# Editing a helical minibinder against a DUF3291 protein

The starting design was a 78-residue helical minibinder set against a DUF3291 domain-containing protein from Nostocales. All structures and binding effects described here were computed, not measured.

Target sequence: MFFVSSTYIQLKSPLYIPLVMFYLLRTALQVERASGKLNIRYRYMDRKYWTLSLWQDEASMKAYRNQGVHRQVMPKLSKWSSEAGFVNWYQESAKLPDWQIVEKRMQETGRRQQFGHFAG

Starting binder: EEEAAEAAARELILKGDMSDLEALAYLTYLALIKGNREKFLRLIKKLAENASDTIREIIQFLFESGPFEEYFKYYRRR

The two are predicted to dock like this:
């Protein structure tokens, strides 16, 4: 069984694009060295920045998430983002799921957070 | 203040406190927030040339999805 973790953020404005790029690059450098990471992929669609990662187990993902750059950025998401979502599950396949599957899982069992009110 | 930040990043690299790639990412970020397209393109290319396949995929993804052009458009309106 392999652990899948996916997140997205939606930015409040283009002002935060350089910060998102910077932290994406830094977290990617950290995840390359993370124990138990099997694969990772990124997507931008509908103003949402998605990350999708595959791990040997949940503990490996949590060890990565709870330290380093990723730990530093988590408290700041509410300032940069109007919305964030996260979902995870175990699967038998050692391959990253298709984005359509990830979107369905986010809709069905994901945890989504709003950070302030949108106009529209 | 940008020049001071660049000098500080270079010193951290020389002291081993920041990896070469982390420092390059920071300098690339500084060029982006200053709206310096030419410096940004030069630095992000250098980052891509010295980085892993994962980092190159992120850089390609960012160029293909359009956030840099969205930011430069926003910067000009400021």
């Amino acid at each position: 069984m392999f652990f899948v973790s996916s997140t997205y953020i939606q930015l409040k404005s283009p002002l935060y694009i350089p910060l998102v790029m910077f932290y994406l690059l830094r977290t990617a450098l950290q995840v390359e060295r993370a124990s138990g990471k099997l694969n990772i992929r990124y997507r931008y669609m509908d103003r949402k920045y998605w990350t999708l990662s595959l791990w040997q187990d949940e503990a490996s993902m949590k060890a990565y998430r709870n330290q380093g750059v990723h730990r530093q950025v988590m408290p700041k998401l509410s300032k940069w983002s109007s919305e964030a979502g996260f979902v995870n599950w175990y699967q038998e396949s050692a391959k990253l799921p298709d984005w359509q599957i990830v979107e369905k899982r986010m809709q069905e069992t994901g945890r989504r957070q709003q950070f302030g009110h949108f106009a529209g | 203040e940008e020049e001071a930040a660049e000098a500080a990043a270079r010193e951290l690299i020389l002291k081993g406190d920041m990896s070469d790639l982390e420092a390059l990412a920071y300098l690339t970020y500084l060029a982006l927030i200053k709206g310096n397209r030419e410096k940004f393109l030069r630095l992000i290319k250098k980052l891509a040339e010295n980085a892993s396949d994962t980092i190159r995929e992120i850089i390609q993804f960012l160029f293909e999805s359009g956030p840099f052009e969205e930011y430069f458009k926003y910067y000009r309106r400021r």

The binder's second helix lay along a largely nonpolar helical face of the target, from Pro18 to Leu29. Its fourth helix reached a target strand at Tyr42, Arg43 and Tyr44, and its fifth covered target Pro14, Leu15, Ile17 and Pro18. Below, residues belong to the binder unless assigned to the target.

## Design 1: Tyr29Val, Ile58Tyr, Glu70Ile

Tyr29 had rested on target Pro18, Leu19 and Phe22, Ile58 on target Ala28 and Tyr42, and Glu70 on target Pro14 and Ile17. Predicted binding was far weaker, with no reliable pose, and the start remained the current lead. Lost coverage at 29 or crowding at 58 may have contributed.

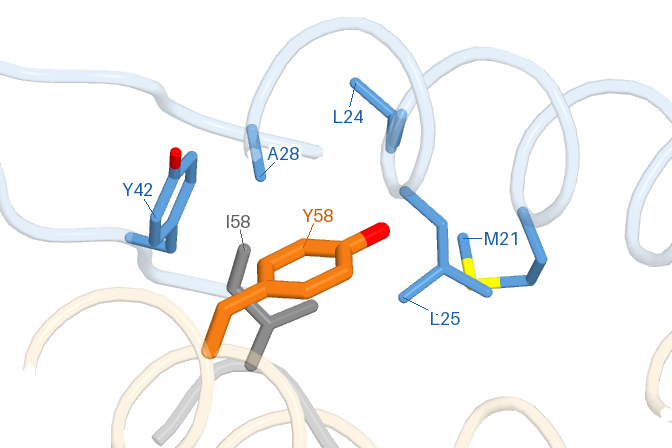
Ile58Tyr near target Ala28 and Tyr42, with the old side chain gray, the new one orange and target residues blue. Here and below, any dashes link polar atoms that lie close in one sampled model; the description keeps to bonds found in a majority of the models.

## Design 2: Tyr29Ser, Ile33Thr, Ile55Asn

Ile33 had shared target Pro18 with Tyr29, while Ile55 met target Ala28 and Leu29. The edits were predicted to be strongly deleterious, leaving the binder's placement uncertain. Small polar groups probably made poor partners for this greasy surface.

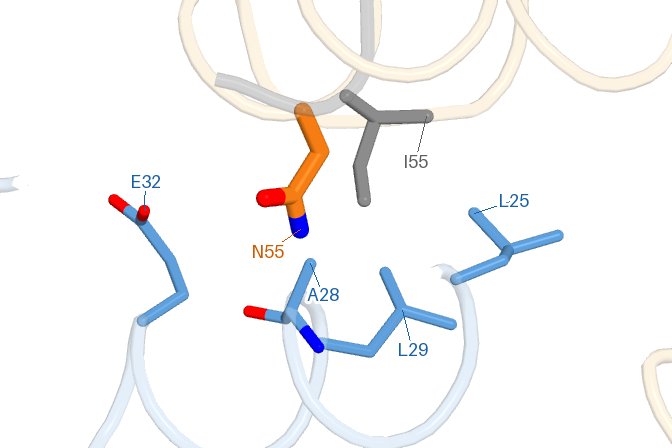
Ile55Asn near target Leu25, Ala28, Leu29 and Glu32.

## Design 3: Pro67Ile, Tyr71Trp

In the fifth helix, Pro67 had touched target Ile17, and Tyr71 target Ile17 and Pro18. The modelled interface improved, making this the current lead. Ile67 added target Tyr49 and Trp71 added target Leu15, although Leu62 left target Met21. Broader nonpolar coverage probably helped, but neither edit was tested alone.

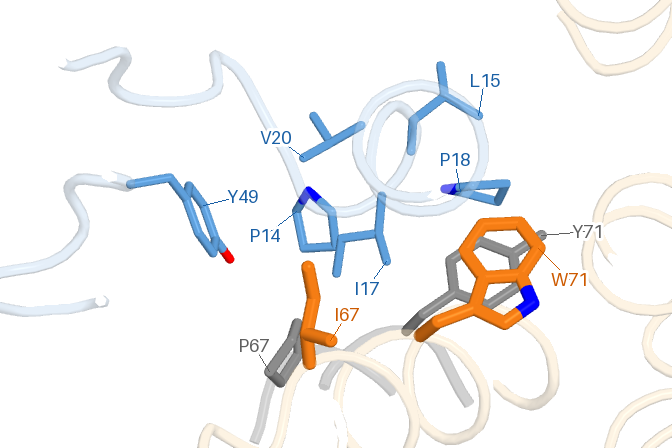
Tyr71Trp and Pro67Ile near target Leu15, Ile17, Pro18 and Tyr49.

## Design 4: Leu12Glu, Ile67Met

Leu12, in the first helix, had no steady target partner; Ile67 lay against target Ile17 and Tyr49. The pair was predicted to be neutral and was not kept. Met67 held the same partners, suggesting tolerance of shape, and a salt bridge from Glu12 to target Arg26 brought no net gain.

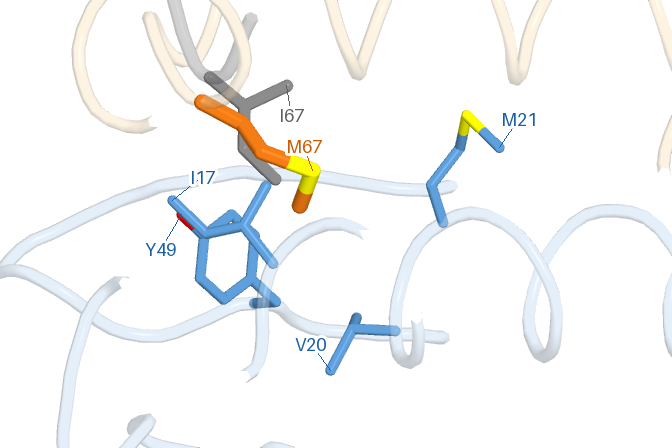
Ile67Met near target Ile17 and Tyr49.

## Design 5: Lys15Glu, Ser52Thr, Glu70Ala

Ser52, in a loop, had hydrogen-bonded to target Glu32, Glu70 met target Pro14 and Ile17, and Lys15 lacked a partner. Predicted binding was essentially unchanged, and the current lead stood. Thr52 leaned on target Glu32, while Ala70 only grazed target Ile17. New hydrogen bonds, from Thr54 to target Glu32 and Glu15 to target Gln72, may have offset the losses.

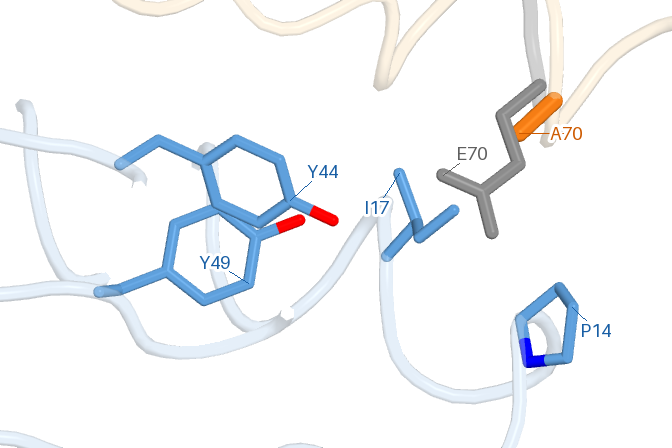
Glu70Ala near target Pro14 and Ile17.

## Design 6: Glu11Tyr, Ile67Val, Phe68Leu

Phe68 had contacted target Met21, and Ile67 target Ile17 and Tyr49; Glu11 had no lasting contact. The modelled interface held level, so the edits were dropped. Val67 met target Tyr44 and Tyr49, but neither Tyr11 nor Leu68 engaged. Gains elsewhere, including a salt bridge from Glu57 to target Arg41, perhaps compensated.

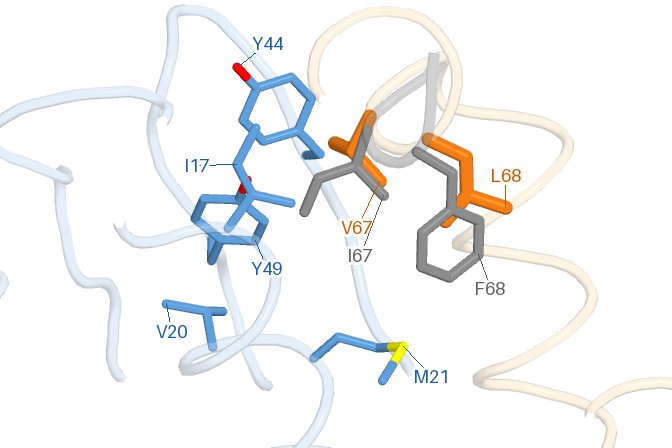
Ile67Val and Phe68Leu near target Met21, Tyr44 and Tyr49.

## Design 7: Ala5Glu, Thr54Trp

Thr54, in the fourth helix, had brushed target Glu32 and Ile40, while Ala5 was unengaged. These edits were predicted to be neutral and were set aside. Trp54 spread over target Ile40, Arg41 and Tyr42, but Phe61 lost target Tyr44, possibly trading one strand contact for others.

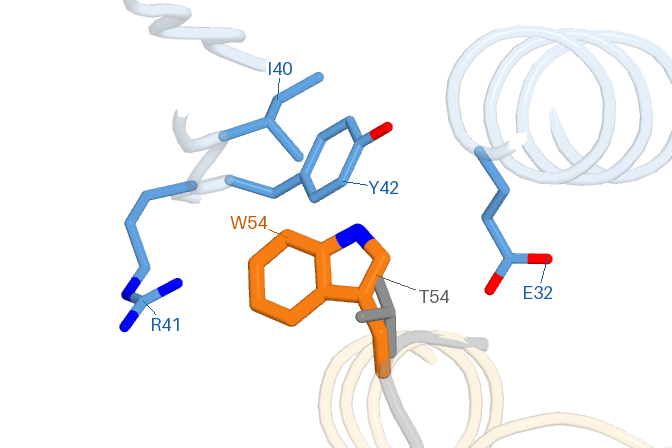
Thr54Trp near target Ile40, Arg41 and Tyr42.

## Design 8: Leu12Gly, Trp71His

Trp71 had covered target Leu15, Ile17 and Pro18; Leu12 had no partner. Predicted binding was weaker than the current lead's. The smaller, more polar His71 lost target Leu15, a plausible cause, though glycine may also have loosened the first helix.

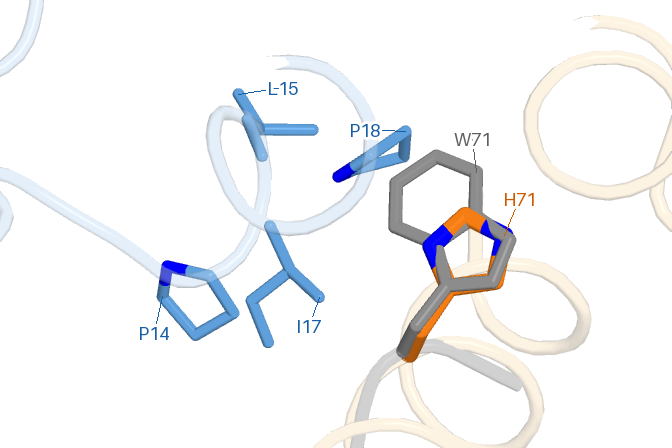
Trp71His near target Leu15, Ile17 and Pro18.

## Design 9: Glu57Gln, Ile58Ala, Phe68Thr

Ile58 had sat against target Ala28 and Tyr42, and Phe68 against target Met21, while Glu57 made no steady contact. The combination was predicted to be beneficial and became the current lead.

Gln57 hydrogen-bonded to the backbone of target Ile40, and Ala58 met target Leu24 and Tyr42. Thr68 scarcely reached target Met21, which Phe40 now contacted. Phe61 gained target Leu24 and Thr54 hydrogen-bonded to target Lys37, while Ser65 lost target Tyr44 and Ile67 lost target Tyr49. Smaller side chains may have let the helices settle into a better fit.

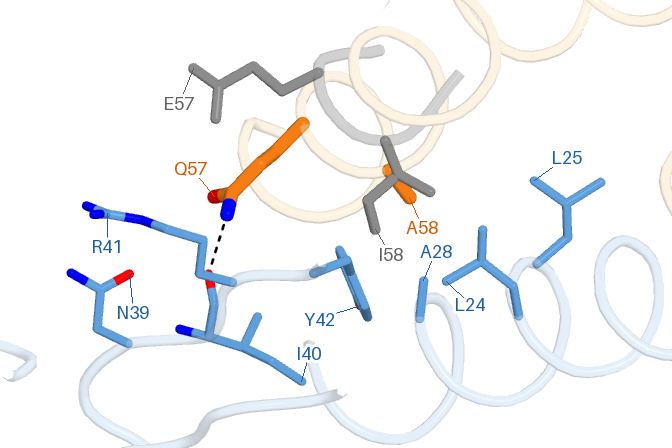
Ile58Ala and Glu57Gln near target Leu24, Ile40 and Tyr42.

## Design 10: Phe40Trp, Thr68Trp, Tyr74Met

Phe40 and, marginally, Thr68 had touched target Met21; Tyr74 covered target Pro14 and Leu15. The modelled interface deteriorated sharply, with no dependable pose. Two tryptophans may have overfilled the space around target Met21, although losing the ring at 74 could also have mattered.

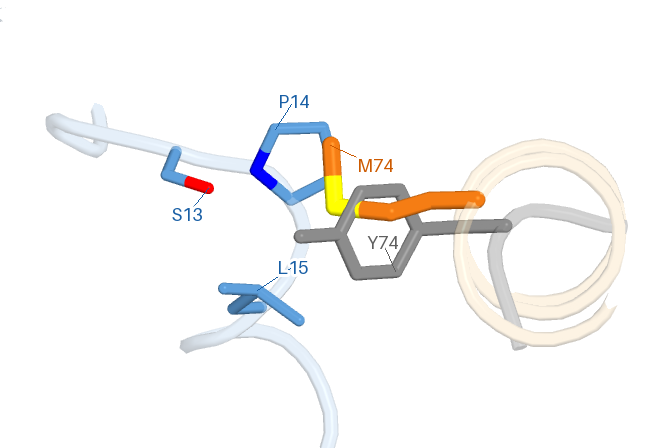
Tyr74Met near target Ser13, Pro14 and Leu15.

## Design 11: Ser52Gly, Thr54Asp, Ile55Val

Ser52 had hydrogen-bonded to target Glu32, and Thr54 to target Lys37. Thr54 and Ile55 both met target Ala28, and Ile55 also target Leu29. Predicted binding was stronger, and all three edits entered the current lead.

The backbone from Gly52 to Val55 now hydrogen-bonded to target Glu32. Asp54 lay against target Val31 and formed a salt bridge with target Lys37, and Val55 kept the old nonpolar partners, though Ala25 lost target Leu25. A helix's first turn exposes amide groups that suit a carboxylate, so target Glu32 probably capped the fourth helix, despite Asp54's like charge nearby.

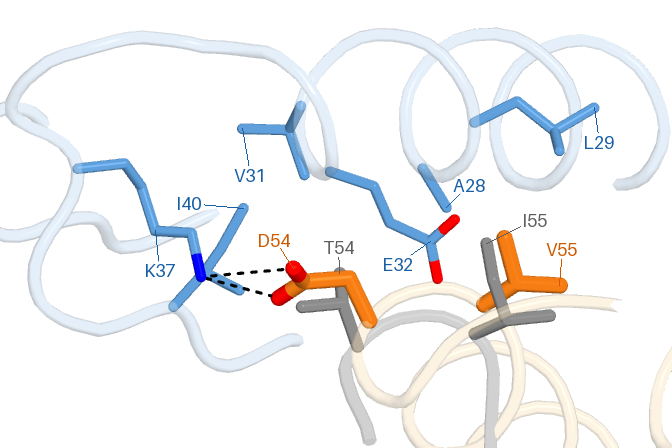
Thr54Asp and Ile55Val near target Ala28, Glu32 and Lys37.

## Design 12: Leu12Ala, Ile44Leu, Ala51Ser

Ala51, in the loop, had just skimmed target Glu32; Leu12 and Ile44 had no steady target contacts. The set was predicted to be severely deleterious, and no trustworthy pose emerged. The contacts did not explain this; the binder's own packing may have suffered.

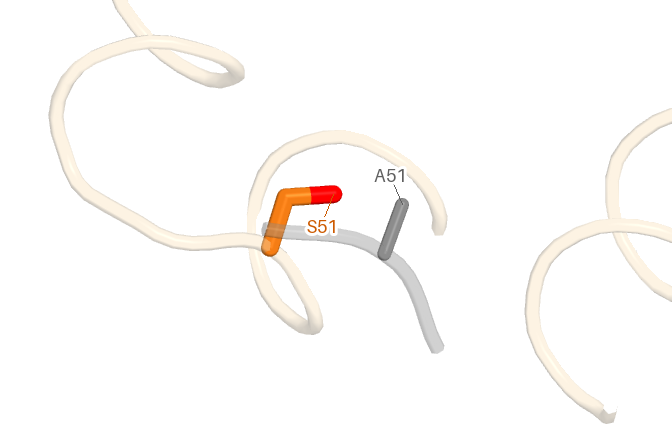
Ala51Ser, with the variant laid onto the earlier design's pose and no target residue close enough to draw.

## Design 13: Ala8Glu, Tyr74Trp

Tyr74 had rested on target Pro14 and Leu15, while Ala8 was unengaged. Predicted binding stayed about the same, and neither edit was retained. Glu8 touched target Lys76, and Trp74 found no new partners, suggesting that tyrosine already covered this patch adequately.

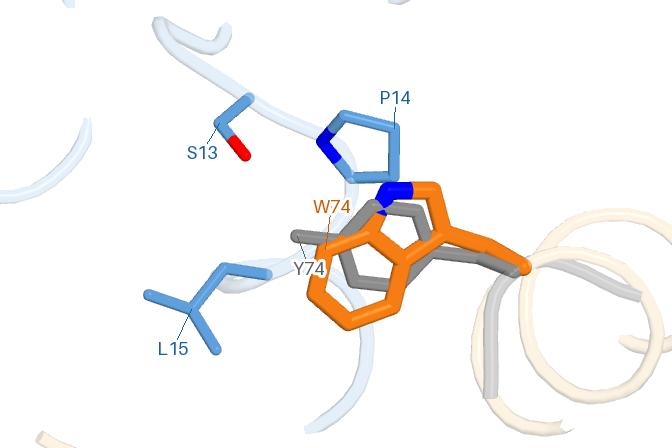
Tyr74Trp near target Pro14 and Leu15.

## Design 14: Tyr29Ile, Gln57Tyr

Tyr29 had spanned target Pro18, Leu19 and Phe22; Gln57 by now only brushed target Ile40, Arg41 and Tyr42. Predicted binding became much weaker, and the pose uncertain. Isoleucine, like valine earlier, branches close to the backbone and may have fitted position 29 poorly, but Tyr57 could equally have interfered.

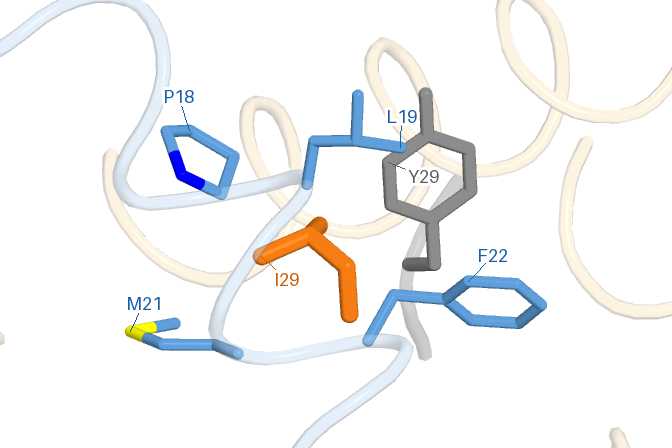
Tyr29Ile near target Pro18, Leu19, Met21 and Phe22.

## Design 15: Tyr29Arg, Asp53His

Tyr29 had covered that same patch, and Asp53's backbone had hydrogen-bonded to target Glu32. The modelled interface deteriorated. Arg29 kept only target Phe22, His53 hardly reached target Glu32, and Val55 lost its hold on that glutamate, although Trp71 gained target Pro14. Both charge on a nonpolar patch and a disturbed helix cap were plausible causes.

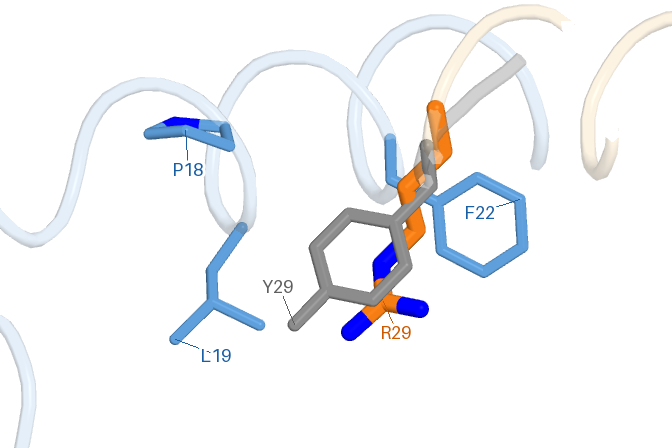
Tyr29Arg near target Pro18, Leu19 and Phe22.

## Design 16: Glu1Asp, Ala5Val, Tyr29Leu

Of these positions, only Tyr29 had steady partners: target Pro18, Leu19 and Phe22. The edits were predicted to be neutral and were not adopted. Leu29 gave up target Leu19 and Ile33 lost target Pro18, but Val5 reached target Tyr16 and Leu19, perhaps making up the difference.

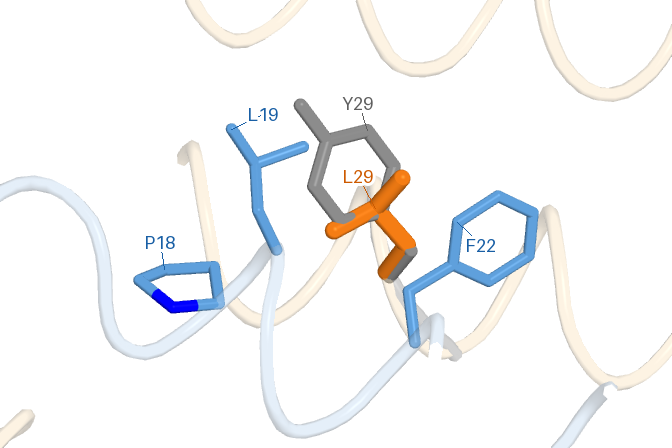
Tyr29Leu near target Pro18, Leu19 and Phe22.

## Design 17: Ala5Val, Ala8Glu, Gly16Ser

These residues, in the first helix and the following loop, had no lasting target contacts. The modelled interface fared about the same, leaving the current lead in place. None of the replacements engaged, so Val5's earlier contacts apparently depended on context.

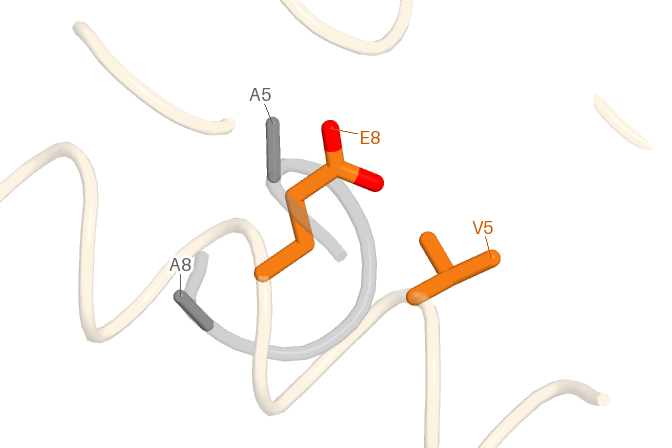
Ala5Val and Ala8Glu, with the old binder laid onto the new pose and no target residue close enough to draw.

## Design 18: Glu2Leu, Tyr29Phe, Glu38Lys

Tyr29 had lain across target Pro18, Leu19 and Phe22, whereas neither glutamate had a partner. Predicted binding was little changed, and the edits were dropped. Phe29 preserved tyrosine's contacts, suggesting that the hydroxyl was dispensable; Leu2 merely grazed target Leu15.

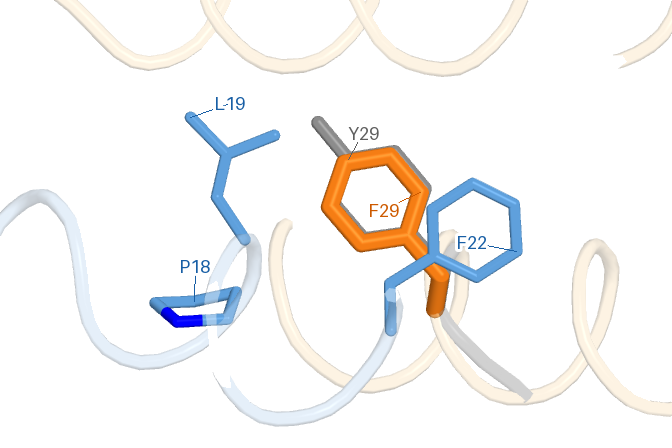
Tyr29Phe near target Pro18, Leu19 and Phe22.

## Design 19: Leu47Phe, Tyr74Asp, Arg78His

Leu47, in the third helix, had met target Leu25. Tyr74 covered target Pro14 and Leu15, and Arg78 skimmed the latter. The modelled interface deteriorated greatly, with no reliable placement. Crowding at 47 or charge against the nonpolar patch at 74 may have been responsible.

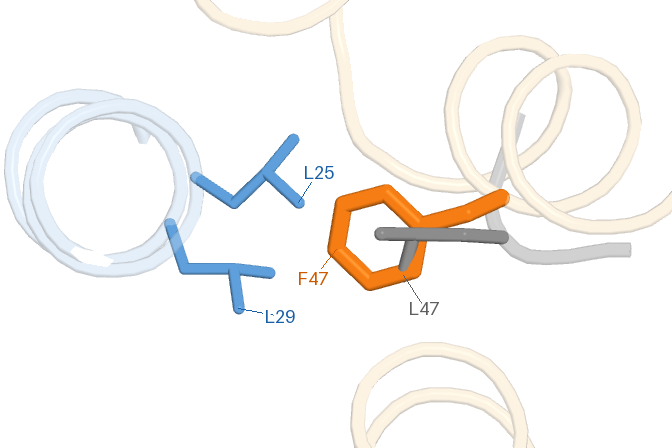
Leu47Phe near target Leu25 and Leu29, with the variant laid onto the earlier design's pose.

## The final design

Design 11 was the best overall, with far stronger predicted binding than the start. It carried Ser52Gly, Thr54Asp, Ile55Val, Glu57Gln, Ile58Ala, Pro67Ile, Phe68Thr and Tyr71Trp.

Final binder: EEEAAEAAARELILKGDMSDLEALAYLTYLALIKGNREKFLRLIKKLAENAGDDVRQAIQFLFESGITEEWFKYYRRR

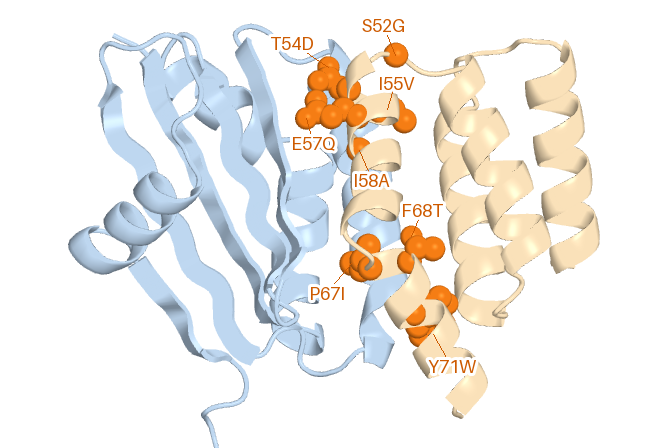
The final complex, with the target pale blue, the binder pale orange and side chains that differ from the start as orange spheres.

## What the target wants from a binder

The predictions favored broad nonpolar coverage from target Pro14 to Leu29: tyrosine, phenylalanine or possibly leucine at binder position 29, a hydrophobic side chain at 67, tryptophan at 71 and an aromatic ring at 74. Leu21, Tyr26, Leu32, Ile33, Phe40, Leu47 and Leu62 completed that surface, while Phe61 covered the target strand around Tyr42.

At the polar edge, they favored Gly52, Asp54 and Val55 together, offering backbone to target Glu32 and a negative charge to target Lys37. Small residues at 58 and 68 were favored in company with Gln57, whereas added first-helix contacts brought no net gain.

The predictions argued against polar, charged or beta-branched replacements at 29, added bulk at 40, 47, 58 and 68, histidine at 71 and aspartate at 74. Because every design combined edits, each of these preferences remained an inference.